The target was a putative lipoprotein from Teredinibacter turnerae: MHKRTLLVIALVFTVITGCSRHSELHEAMETMGDSFKAMRNETDKAKLQEELAAFKGALDIAIQQKIMPEDQSVFDEGMKKTQEALAQLEAAVASGNDAAIAEALKKVGGFRKEFHEKLGVK

The starting nanobody (VHH), numbered sequentially along the chain: QVQLVETGGGLVQAGGSLRLSCAASGNDISDYYMGWFRQAPGKQRELVAAIGANGRTNYADSVKGRFTISRDNTKGSVYLQMNSLKPEDTAVYYCAAEDVYDDDDVYHYWGRGTQVTVSS

Modelled complex:
Amino acid sequence: MHKRTLLVIALVFTVITGCSRHSELHEAMETMGDSFKAMRNETDKAKLQEELAAFKGALDIAIQQKIMPEDQSVFDEGMKKTQEALAQLEAAVASGNDAAIAEALKKVGGFRKEFHEKLGVK
Amino acid sequence: QVQLVETGGGLVQAGGSLRLSCAASGNDISDYYMGWFRQAPGKQRELVAAIGANGRTNYADSVKGRFTISRDNTKGSVYLQMNSLKPEDTAVYYCAAEDVYDDDDVYHYWGRGTQVTVSS
């Protein structure tokens, strides 16, 4: 087998693996987006906790994803900031304080916007 | 980009049912967060039901158990099945959409609405 044939096989495997990881990341980001939008106008504590759990589960998946090496540091920082903001939102929801919930949601949305702008992801 | 057209409104007696349809054209709506809103005369527009890109649903308390939102991405349509209708459900009903990946806090696309009138 020629070196070009082995290189093509290696590139195909790399692309397939990368596509699989991007698909899992895509679904996680989609779930986070859906859950964030659901929480914006929700006042029922039990429903808020349900959407928080969905967001957190998707974030846990997203945190473990590997992307292009040059972007990984920005991605990891964005995921960490989102995780910290989510913890504040969880505390606000547990307290039942609507003003604290609204403020914590703004922080989560702000980190999503900052992350998307830095990576050029839409 | 996305154009939304609501159909299925009309006059119905209390206790009756209606099914609203929202036909989307332009972009594929599979990545869109979709909602039904309503506005009664003299009141603010309110969210009635929403369905996420992942299929999760959310309902206003006033319609839980009576209304069901669904989507068919292959037809580019969103539906609102409205059962056990009350006079209080009388409003103009709007379909709305936003890209699930947008960072904004607003729905960007709105239909023109369809009137639902529930008589006693």

All structures and outcomes here are computed predictions, with no experimental check.

## Mutant 1: S30I/R56P/Y101D/Y107L

The binder swaps S30I/R56P/Y101D/Y107L were predicted to weaken binding severely, so the starting design was kept. Originally, R56 in CDR2 formed salt bridges with target E50 and E51, and Y101 in CDR3 rested against target M29. S30 in CDR1 only grazed target E30, and Y107 in CDR3 had no consistent partner. The mutant could not be placed reliably on the target. Losing the arginine's charge or the aromatic ring at 101 may have hurt, but the effects could not be separated.

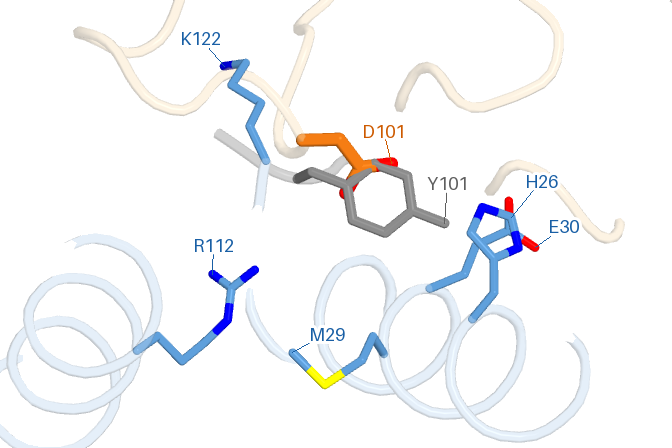
Y101D laid onto the earlier pose, with the old side chain in gray, the new one in orange, and target H26, M29, E30, R112 and K122 in blue. Each close-up shows one of several predicted models, with close polar atoms joined by dashes; the description keeps to bonds found in a majority of the models.

## Mutant 2: N54T/V100N

With N54T/V100N, predicted affinity increased, and this became the best design so far. In CDR2, T54 kept the backbone hydrogen bond to target D34, added further hydrogen bonding to it, and settled against target E30 and T31. In CDR3, V100 had lain against target G33 and D34. N100 stayed on G33 while hydrogen bonding to D34 and the E30 backbone.

Elsewhere, binder D103 gained salt bridges to target K37 and R112, and binder R56 lost its pairing with target E50 but moved clear of the like-charged target K47. The compact, branched threonine may have fitted the helix better, though neither swap was tested alone.

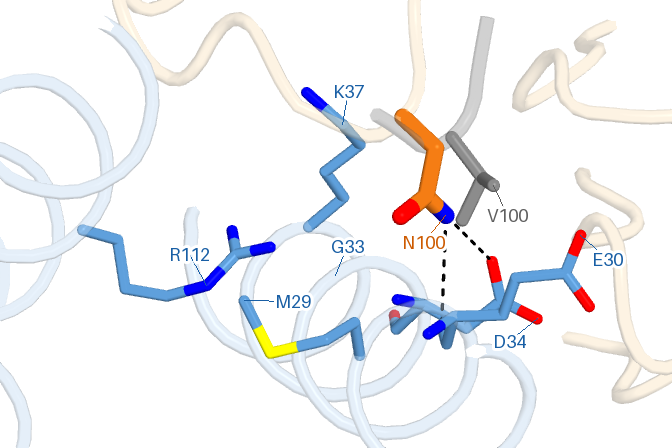
V100N beside target M29, E30, G33, D34, K37 and R112.

## Mutant 3: G52R/T54S/R56S/N100L

G52R/T54S/R56S/N100L badly underperformed the best design so far in silico and was dropped. No dependable binding mode emerged, leaving only the old contacts to interpret. Serine at 54 lacked threonine's methyl group, serine at 56 could not form the salt bridge to target E51, and leucine at 100 replaced an amide bonded to target D34. Binder G52 also lay near D34, where a long arginine may not have fitted despite its complementary charge.

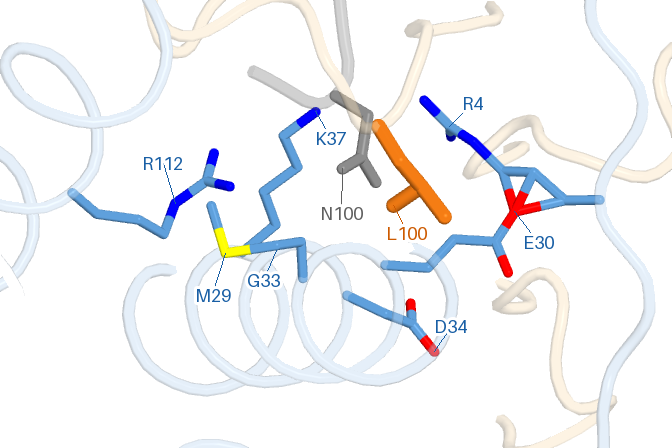
N100L with target M29, E30, G33, D34, K37 and R112.

## Mutant 4: D31T/N58E/D102N/Y107F

The combination D31T/N58E/D102N/Y107F was predicted to destabilize the complex greatly and was not kept. Binder D31 had sat near the like-charged target E30, while Y107 only brushed target R40. Binder N58 had hydrogen bonded to target K47, and D102 had made a backbone hydrogen bond to target K37 and a salt bridge to K113. Neutralizing D102 may have contributed, but the mutant's placement was too uncertain to identify a cause.

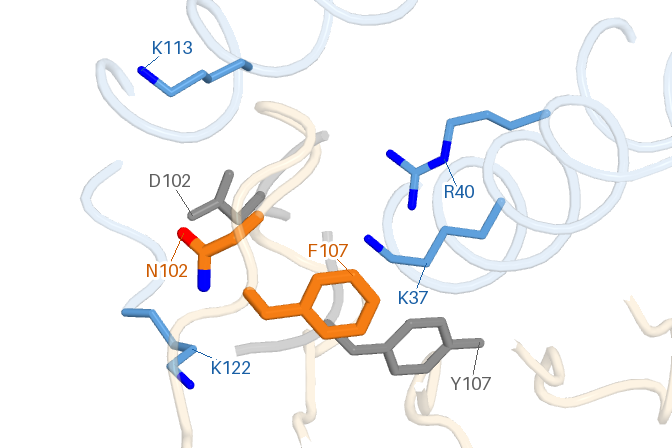
D102N and Y107F with target K37, R40, K113 and K122.

## Mutant 5: G52F

On its own, G52F was predicted to be deleterious, and glycine stayed. This CDR2 residue had made only marginal contact with target D34, and the mutant had no well-defined position on the target. Glycine takes up little room and allows unusual backbone angles, so a phenyl ring plausibly crowded the interface or distorted the loop.

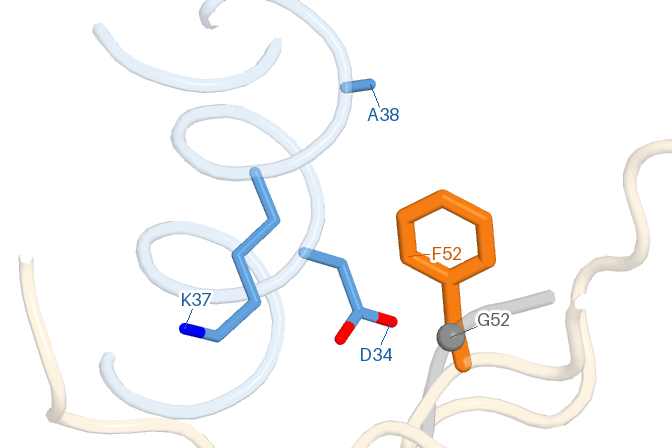
G52F near target D34, K37 and A38.

## Mutant 6: D105S

D105S was predicted to be neutral, leaving the best design so far unchanged. The CDR3 aspartate had formed a salt bridge with target R40, which the serine hardly reached. That bridge apparently added little, perhaps because charged groups at a protein surface give up favorable interactions with water in order to pair.

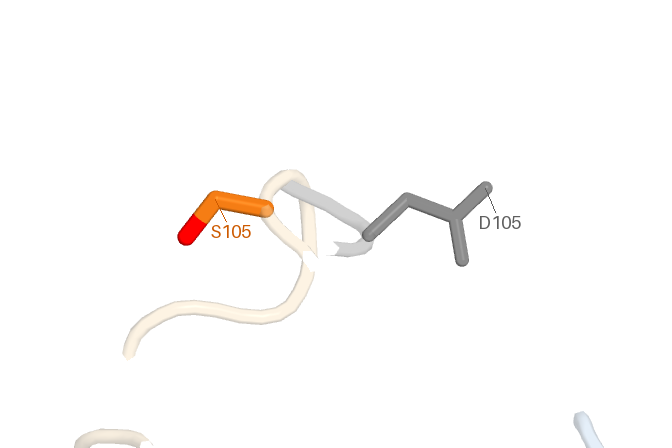
D105S, with the old binder laid onto the new pose.

## Mutant 7: T54I

Predicted affinity was essentially unchanged by T54I, so threonine was retained. Isoleucine still leaned on target E30 and T31 and kept the backbone hydrogen bond to D34, but lost the bond made by the hydroxyl. In CDR3, N100 and Y101 picked up contacts with target R112, while D103 switched its charge pairing from target K37 and R112 to K113. Threonine and isoleucine are both beta-branched, which suggested that shape mattered more than the hydroxyl, although the CDR3 changes could have compensated.

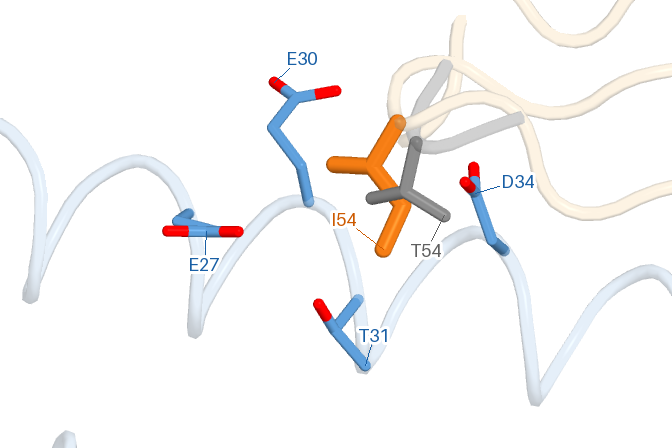
T54I alongside target E27, E30, T31 and D34.

## Mutant 8: T54Y/R56L

Predicted affinity decreased sharply with T54Y/R56L, and the pair was discarded. No trustworthy arrangement of the complex was found. Tyrosine may have been too large for the spot that T54 occupied against target E30, T31 and D34, and leucine could not replace the salt bridge from binder R56 to target E51. Either swap, or both, could have been responsible.

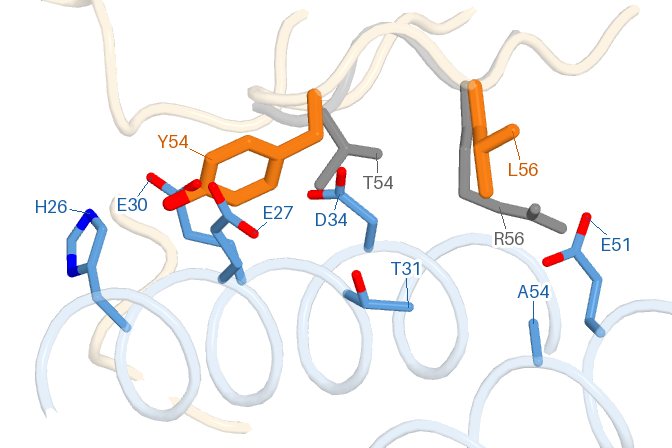
T54Y/R56L laid onto the earlier pose, with target residues including E30, T31, D34 and E51.

## Mutant 9: T54N/G55N/E98Q/D103S

T54N/G55N/E98Q/D103S underperformed in silico and was not carried forward. N54 hydrogen bonded to target T31 and kept the backbone bond to D34, but lost threonine's snug contact with E30 and T31. N55, like the glycine before it, only skimmed target D34.

In CDR3, Q98 hydrogen bonded to target K37 where E98 had formed salt bridges with K37 and R40. S103 gave up salt bridges to target K37 and R112 and contact with F36, stayed against G109, and gained a backbone hydrogen bond to R40. Poorer packing or the combined loss of charge pairs may explain the decline, with no single swap clearly at fault.

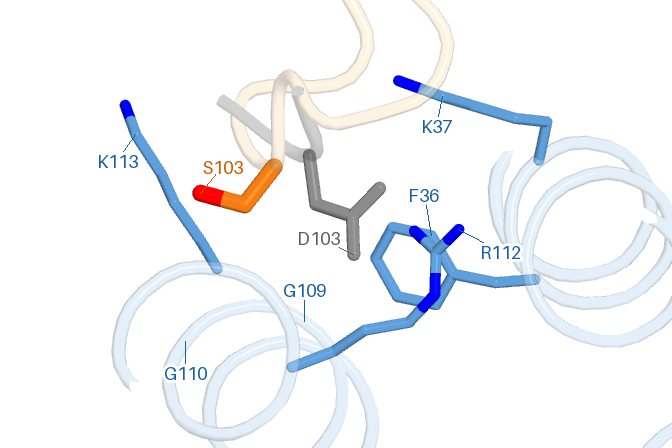
D103S among target F36, K37, G109, G110, R112 and K113.

## Mutant 10: R56H/E98Y

R56H/E98Y was predicted to be strongly deleterious, so the best design so far stood. The swaps removed charges that had paired binder R56 with target E51 and binder E98 with target K37 and R40. Histidine is shorter than arginine and mostly neutral, and tyrosine may have been too bulky beside K37. These remained guesses, since the new contacts could not be modelled reliably.

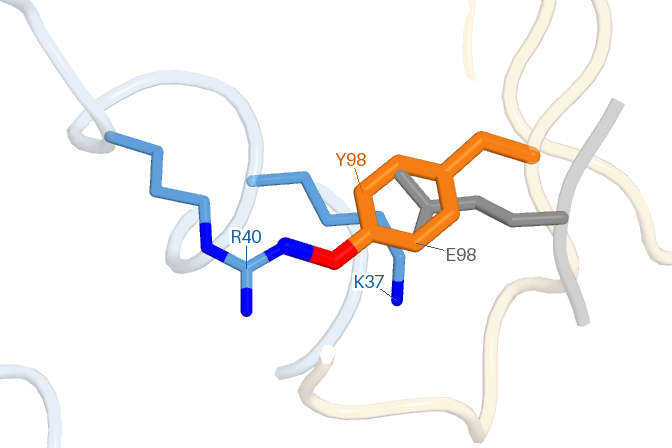
E98Y next to target K37 and R40.

## Mutant 11: G52R/T57R/V106S/Y107W

A large drop in predicted affinity followed G52R/T57R/V106S/Y107W, and none of the swaps was kept. Binder G52 had lightly touched target D34, V106 and Y107 had done the same with target R40, and T57 had no lasting contact. Lost contacts therefore explained little, and the mutant's docking was uncertain. Crowding at position 52 would fit the G52F result, though the other swaps could also have disturbed the loops.

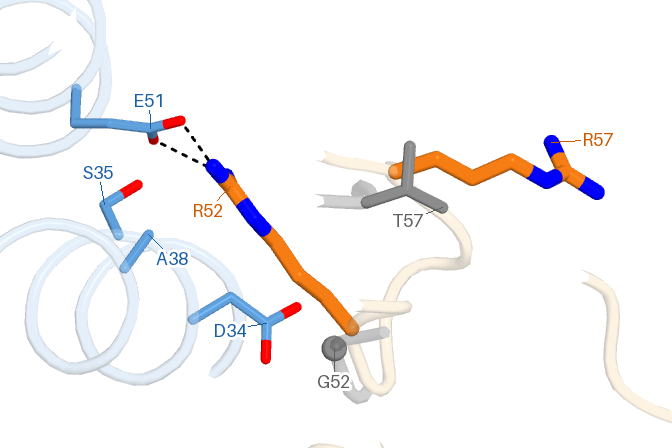
G52R and T57R with target D34, S35, A38 and E51.

## Mutant 12: G52R/N100I

G52R/N100I was predicted to weaken binding drastically and was set aside. Isoleucine could not reproduce the side-chain hydrogen bonds from binder N100 to target D34 and the E30 backbone, but without a credible model of the complex its own fit was unknown. The stronger suspect was G52R, next to target D34, since every mutant with a large residue there had fared poorly.

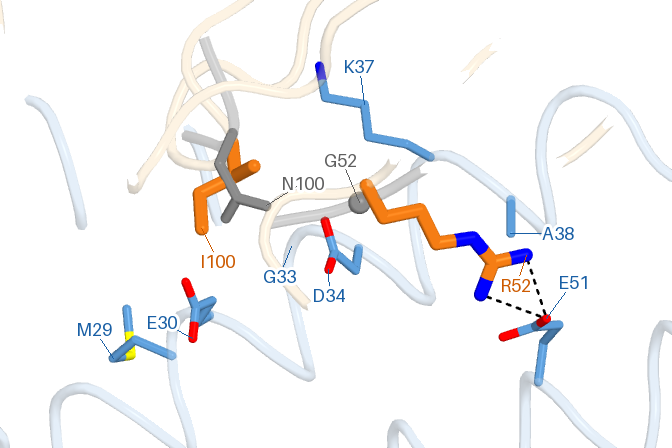
N100I and G52R with target residues including E30, G33, D34, K37 and A38.

## Mutant 13: D99F

The single swap D99F was predicted to stabilize the complex, giving a new best design so far. This CDR3 position made the same backbone hydrogen bond to target K37 before and after, so its direct contacts did not explain the gain. Nearby, binder N100 gained a hydrogen bond to target R112 and Y101 came to rest against that arginine. Binder D103 lost its salt bridges to target K37 and R112 and nestled against K113. Replacing a charge with an aromatic ring may have helped this very acidic loop settle on the target.

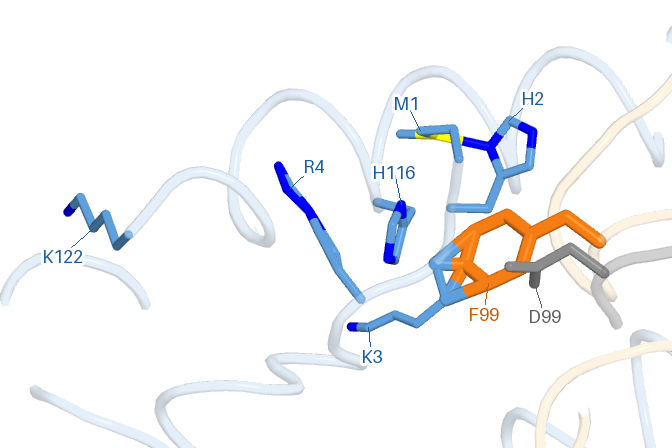
D99F with target H116, K122 and M1 through R4.

## Mutant 14: Y33L/E98Q/N100I/D105S

Y33L/E98Q/N100I/D105S outperformed the best design so far by a wide margin in silico, and all its swaps were carried forward. The binder shifted on the target. In CDR1, L33 kept tyrosine's contact with target K37 but not with D34. Q98 traded salt bridges to target K37 and R40 for a hydrogen bond to K37, still lying along that lysine. I100 gave up asparagine's side-chain hydrogen bonds, covered target E30 and G33, and kept a backbone bond to R112. S105 pressed against target R40, which D105 had by then scarcely touched, and hydrogen bonded to N41.

Elsewhere, binder D31 gained a hydrogen bond to target H26, and binder R56 moved against target D34. The helix surface left open by target G33 plausibly suited a branched nonpolar side chain. Still, D105S had been neutral alone, and E98Q and N100I had appeared in losing mutants, so the gain could only be assigned to the combination in this background.

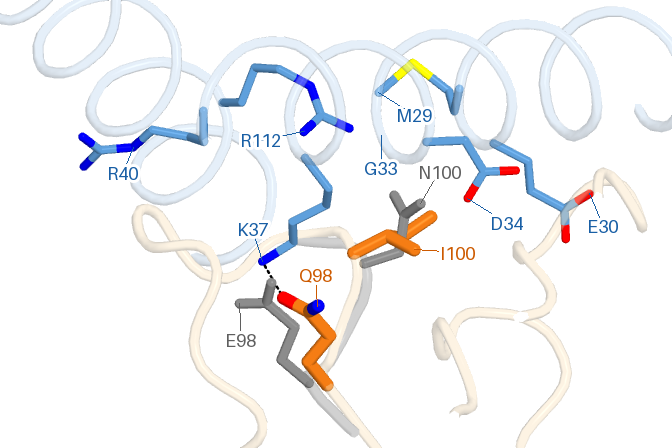
N100I and E98Q with target M29, E30, G33, D34, K37, R40 and R112.

## Mutant 15: A53S/Y101F

A53S/Y101F was predicted to destabilize the complex substantially and was rejected. In CDR2, S53 kept alanine's contact with target E30 and its backbone bond to D34, and added hydrogen bonding to D34. In CDR3, F101 lay against target M29, R112 and H116, just as tyrosine had. The contacts did not account for so large a loss, and neither swap could be singled out.

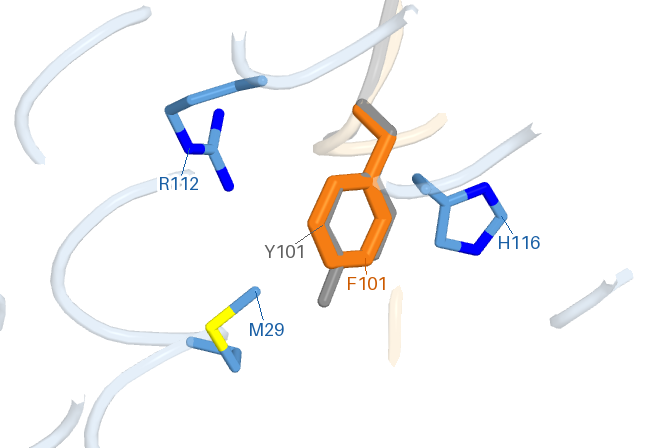
Y101F with target M29, R112 and H116.

## What this target wants from a binder

The overall best was mutant 14, which far outperformed the start in silico and differed from it by Y33L/N54T/E98Q/D99F/V100I/D105S: QVQLVETGGGLVQAGGSLRLSCAASGNDISDYLMGWFRQAPGKQRELVAAIGATGRTNYADSVKGRFTISRDNTKGSVYLQMNSLKPEDTAVYYCAAQFIYDDDSVYHYWGRGTQVTVSS

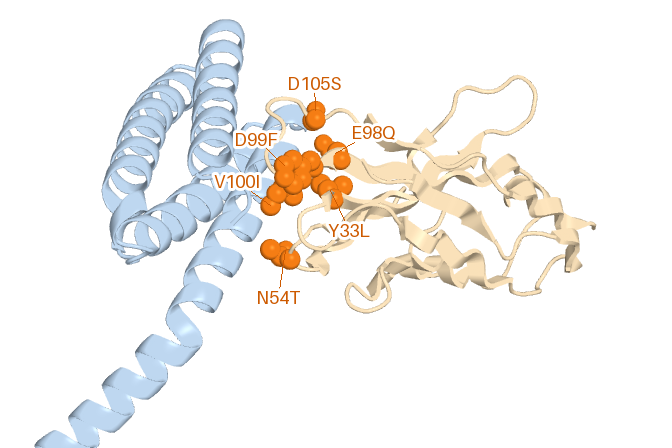
The final complex, with the target in pale blue, the binder in pale orange, and side chains that differ from the start as orange spheres.

The predictions favored a binder that followed the target helix from H26 to N41 while reaching G109 through H116 with CDR3, an interface modelled with confidence. On the acidic side, around target E30 and D34, they favored small residues at binder 52 and 53, a beta-branched threonine or isoleucine at 54, and arginine at 56 to pair with target E51.

Around target K37, the preferred design used L33, a neutral amide at 98, and backbone hydrogen bonds from binder 99, 102 and 104. It placed isoleucine at 100 over target G33, phenylalanine at 99 against H116, tyrosine at 101 against M29, R112 and H116, and a small polar serine at 105 beside R40 and N41. Close fit and backbone bonding appeared to matter more than salt bridges from CDR3.

The predictions argued most directly against bulk at binder 52. Replacing R56 or Y101, or putting tyrosine at 54 or 98, was also disfavored, though only ever tested alongside other swaps.